The starting design was a helical minibinder of 65 residues, modelled against a BP74 N-terminal domain-containing protein.

Target sequence: MEEAYFEVIDAWEDTLIIKLIDPIRIQEARDILAGRETEKTHVMGTVVKQPADYNPGWSYHLSPFSIQFFATAIEVCDGAFRDVEKYLEEVCGAFLPNCVFCPWASRLTKEVYIGDVPSDRII

Starting binder sequence: NYKEALIELFKKILKAQGRLEVSQKEFLKVHDEFKEEYGSDNDAEIFAILMDVLKEAIKEVKAQQ

From binder helix 2, Q24, F27 and L28 lay against target V76, I74 and P97, respectively. From helix 3, A44 met target G45 and S66, F47 met C77 and V100, and M51 covered M44, F70 and I74, while D52 formed a salt bridge with target K40. All structures and outcomes here were computed, and none was confirmed by experiment. Each design was made from, and compared with, the best one so far, termed the reference.

## Design 1: Q24R

Q24R was predicted to improve binding and was carried forward. Arginine kept the glutamine's contact with target V76, reached P97 and hydrogen-bonded to the A94 backbone. Its length and hydrogen-bond donors probably suited this target loop.

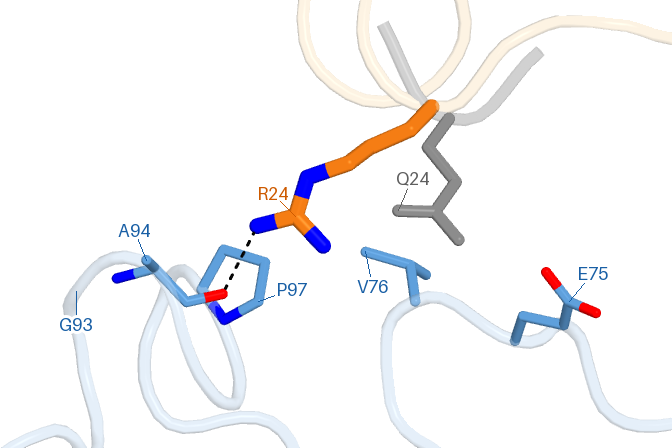
Q24R near target V76, A94 and P97, with the old side chain gray, the new one orange and target residues blue. In every panel, a dashed line is a polar contact in that particular model; a bond that most other predictions lack is treated as absent in the text.

## Design 2: A48F

With A48F in helix 3, predicted affinity fell sharply. Alanine had sat against target M44 and Q68, and the variant could not be placed reliably, suggesting limited room for a ring.

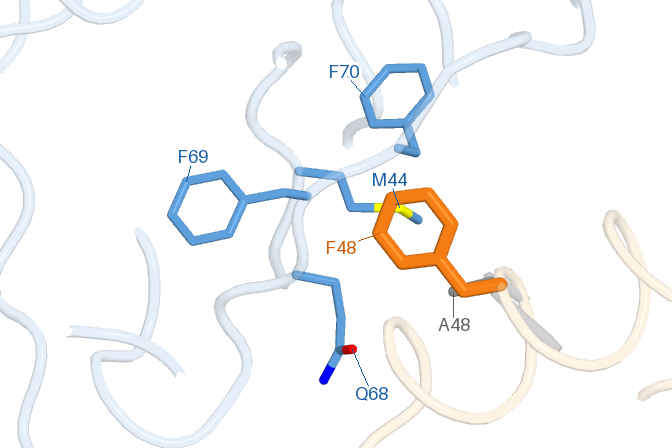
A48F laid onto the reference pose, near target M44, Q68 and F70.

## Design 3: F47Y

The calculation strongly disfavored F47Y. Phenylalanine had contacted target V76, C77, N98 and V100, and no dependable pose emerged with tyrosine. In this binder sequence, the added hydroxyl may have been hard to accommodate.

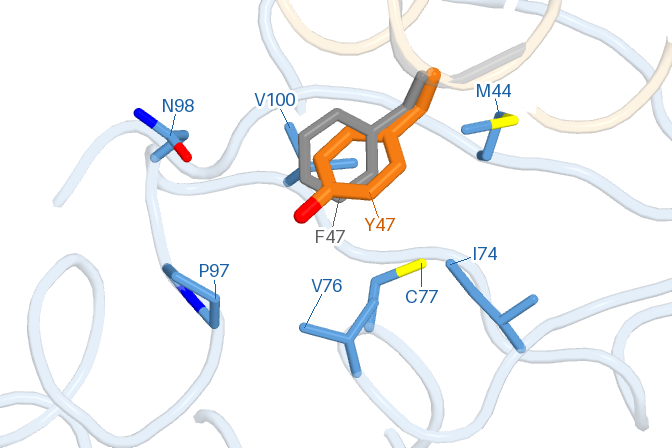
F47Y laid onto the reference pose, near target V76, C77, N98 and V100.

## Design 4: F47Y and D52E

Pairing F47Y with D52E made predicted binding much weaker. Glutamate retained the charge that had paired with target K40, on a longer side chain, but the complex was too uncertain to show what either replacement did.

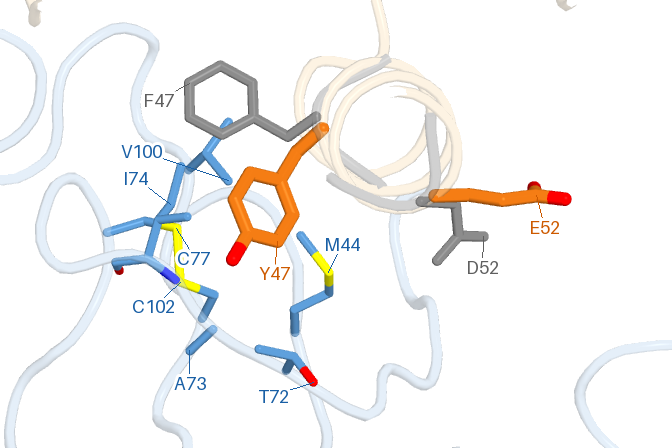
F47Y and D52E laid onto the reference pose, with target M44, I74, C77 and V100.

## Design 5: A44V, F47Y and K55Y

Predicted affinity rose with A44V, F47Y and K55Y, and all three helix 3 replacements entered the reference. V44 kept alanine's contacts and added target M44, T46, Q68 and V100. Y47 left target V76 but hydrogen-bonded to N98 and the P97 backbone, while Y55 rested on target T72, which lysine had only grazed. Tyrosine at 47 thus appeared to depend on its surroundings, although no single replacement could be credited with the gain.

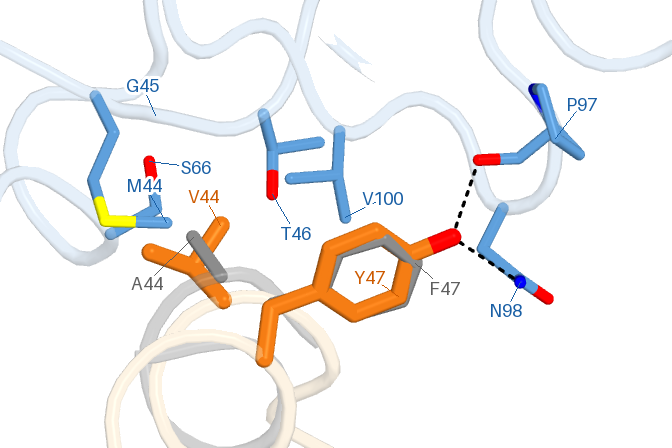
F47Y and A44V among target M44, T46, P97, N98 and V100.

## Design 6: L28I and Y47V

Together, L28I and Y47V were predicted to impair binding severely. L28 had lain against target V76 and P97, and no credible pose remained. Valine lacks tyrosine's reach and hydroxyl, a plausible cause, but the altered branching at 28 may also have contributed.

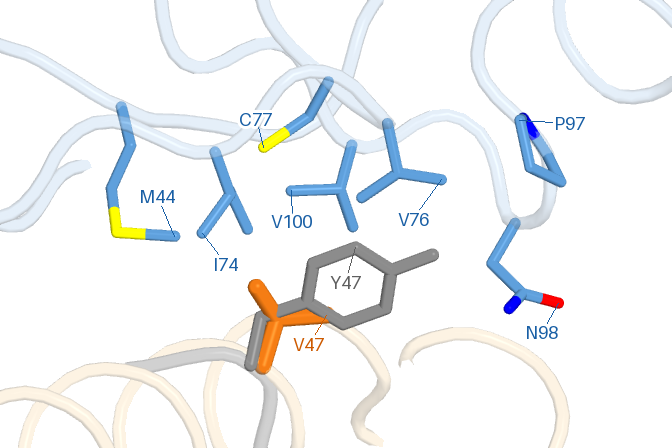
Y47V with target C77, P97, N98 and V100.

## Design 7: F27N and E45D

Predicted affinity was far lower with F27N and E45D. F27 had covered target I74 and V76, whereas E45 only brushed Q68. The variant's placement was uncertain, and losing the hydrophobic ring seemed the likelier cause.

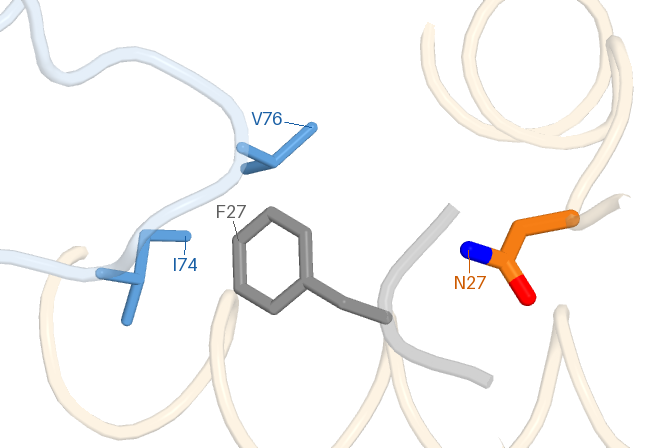
F27N laid onto the reference pose, beside target I74 and V76.

## Design 8: A48F

A48F, now made in the design 5 reference, weakened predicted binding. The ring settled against target M44, Q68 and F70, where alanine had made only marginal contact. These added contacts did not explain the loss, though crowding remained a possibility.

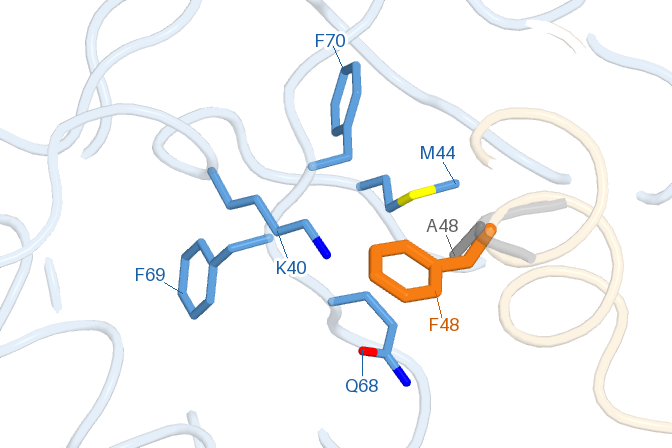
A48F beside target M44, Q68 and F70.

## Design 9: H31T

The helix 2 replacement H31T was disfavored by the calculation. Histidine had lightly touched target N98, while threonine made no consistent contact, and binder Y47 lost its packing against N98. A larger residue at 31 may help support that part of the interface.

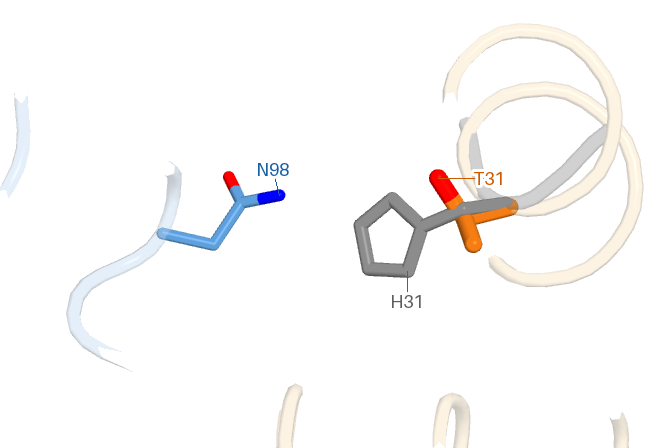
H31T near target N98.

## Design 10: Y47H

Y47H lowered predicted affinity greatly and left the binding mode unresolved. The smaller, more polar histidine probably could not reproduce tyrosine's packing against target C77 and V100 while also reaching P97 and N98.

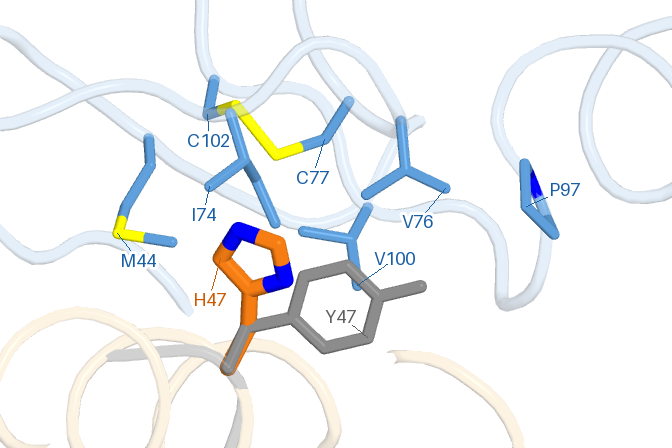
Y47H laid onto the reference pose, near target C77, P97 and V100.

## Design 11: F27V

Predicted binding was much weaker with F27V. Valine only skimmed target I74 and V76, and a new contact between binder Y47 and target V76 did not compensate. Position 27 therefore seemed to need size as well as hydrophobicity.

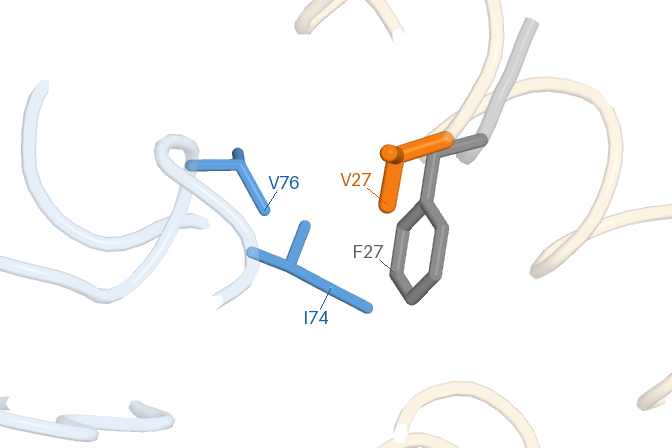
F27V beside target I74 and V76.

## Design 12: V44D

V44D was predicted to impair binding markedly. Valine had nestled among target residues including M44, G45 and V100, and aspartate yielded no reliable complex. Burying a charge without a partner there was probably costly.

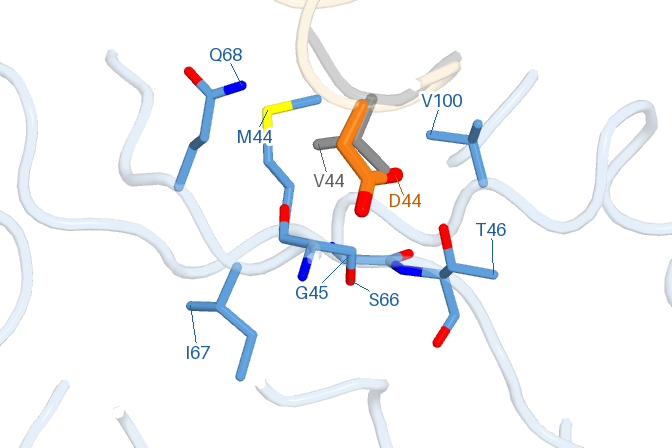
V44D laid onto the reference pose, among target M44, G45, S66 and V100.

## Design 13: M51A

The calculation favored M51A, which was kept. Alanine retained target F70 but gave up M44 and I74. Elsewhere on helix 3, Y47, A48 and L54 gained contacts with target M44, Q68 and T72, respectively, although binder V44 lost Q68. Removing bulk may have let the helix seat better.

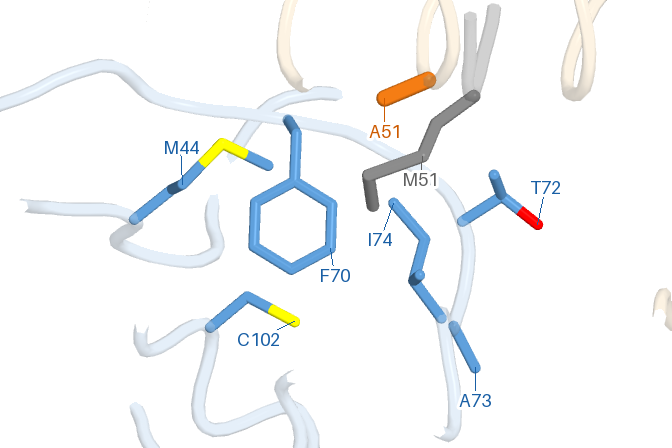
M51A near target M44, F70 and I74.

## Design 14: E21G and S23P

Predicted affinity was higher with E21G and S23P, in the loop before helix 2, and both were retained. E21 had placed a negative charge near target E75. Afterwards, G21 and P23 scarcely touched E75, but binder R19 formed a salt bridge with it. Relieved repulsion, a reshaped loop or both could account for the gain.

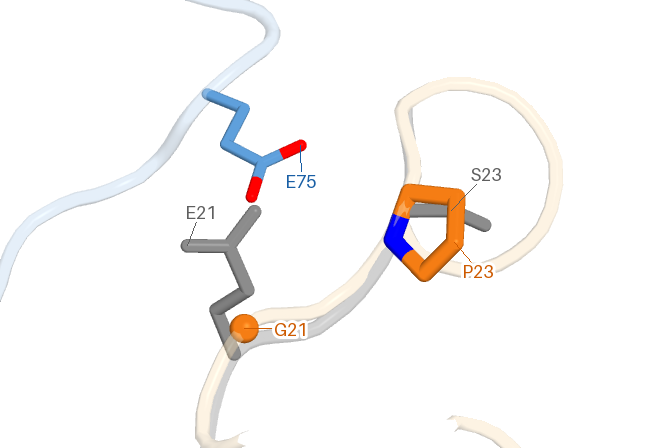
E21G and S23P near target E75.

## Design 15: Y47N

Predicted affinity fell steeply with Y47N. Asparagine still touched target M44 and V100 but lost the packing against C77 and N98 and the hydrogen bonds to P97 and N98. Its amide apparently could not reach as far as tyrosine's hydroxyl.

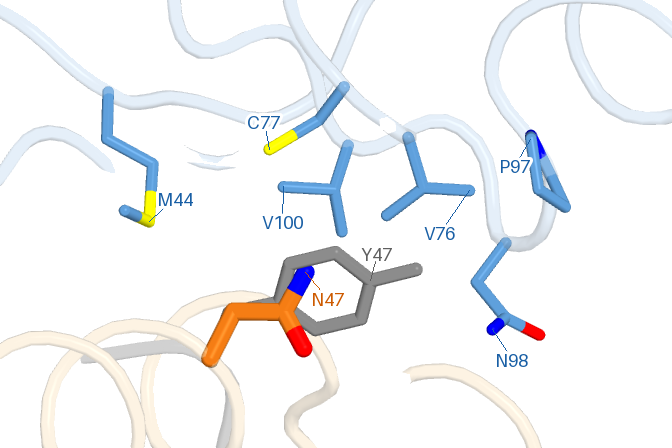
Y47N among target M44, C77, P97, N98 and V100.

## Design 16: I58T

I58T, in helix 3, gave weaker predicted binding. Isoleucine's glancing contact with target T72 disappeared, a change too small to explain the result clearly.

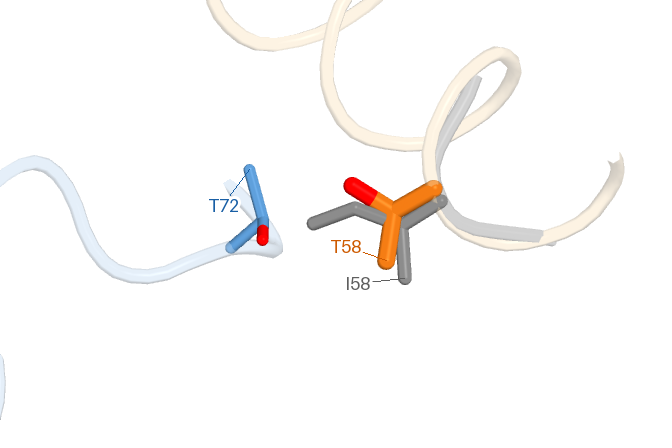
I58T near target T72.

## Design 17: Y47F and I49E

Y47F with I49E was heavily disfavored by the calculation. Phenylalanine lay against target M44, V76, C77 and V100 but lacked the hydrogen bonds to P97 and N98. Their loss was a likely cause, although the new charge at 49 could have mattered even without lasting target contact.

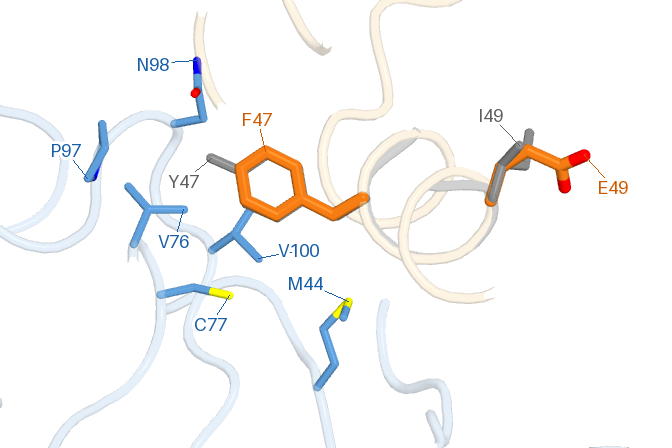
Y47F and I49E with target M44, P97, N98 and V100.

## Design 18: H31F and V44A

H31F and V44A left predicted binding essentially unchanged, and neither was adopted. F31 packed against target N98 more fully than histidine had, while A44 lost target M44, T46 and Q68. The effects may have cancelled, or both may have been small.

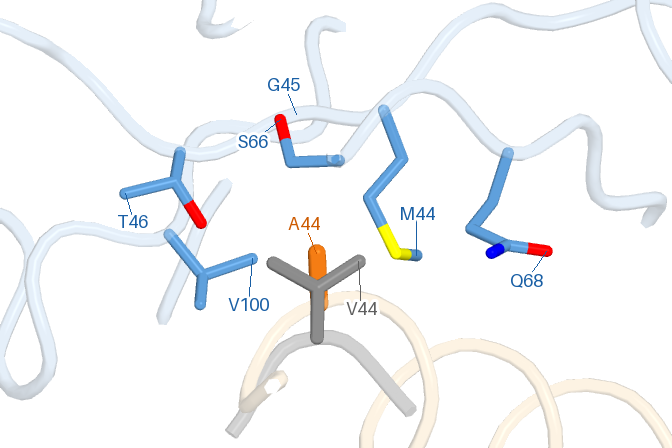
V44A among target M44, G45, T46, S66, Q68 and V100.

## Final design and target preferences

Design 14 was the best overall, with predicted binding far stronger than at the start and a confidently modelled interface. It carried E21G, S23P, Q24R, A44V, F47Y, M51A and K55Y.

Final binder sequence: NYKEALIELFKKILKAQGRLGVPRKEFLKVHDEFKEEYGSDNDVEIYAILADVLYEAIKEVKAQQ

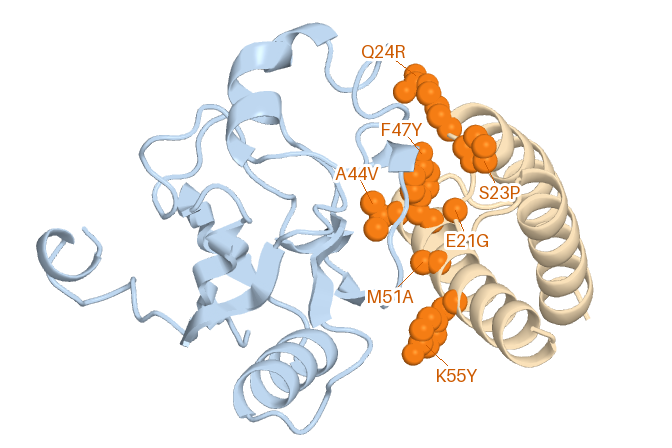
The final complex, with the target pale blue, the binder pale orange and side chains that differ from the start as orange spheres.

On binder helix 2, the predictions favored a large hydrophobic ring at 27 over target I74 and V76, and arginine at 24 reaching the A94 backbone, with L28 alongside. Near target E75, they favored a binder loop that lacked the acid at 21 and let R19 form a salt bridge.

On helix 3, they favored tyrosine at 47, combining nonpolar packing with hydrogen bonds to target P97 and N98, although it first succeeded only alongside A44V and K55Y. Around it they preferred compact nonpolar residues: valine or possibly alanine at 44, and alanine at 48 and 51. Farther along, binder D52 paired with target K40, L54 met T72, and Y55 lay against E39, A71 and T72, hydrogen-bonding to E39.

The predictions argued against smaller residues at 27 or 47, a negative charge at 44, bulk at 48, and threonine at the peripheral positions 31 and 58.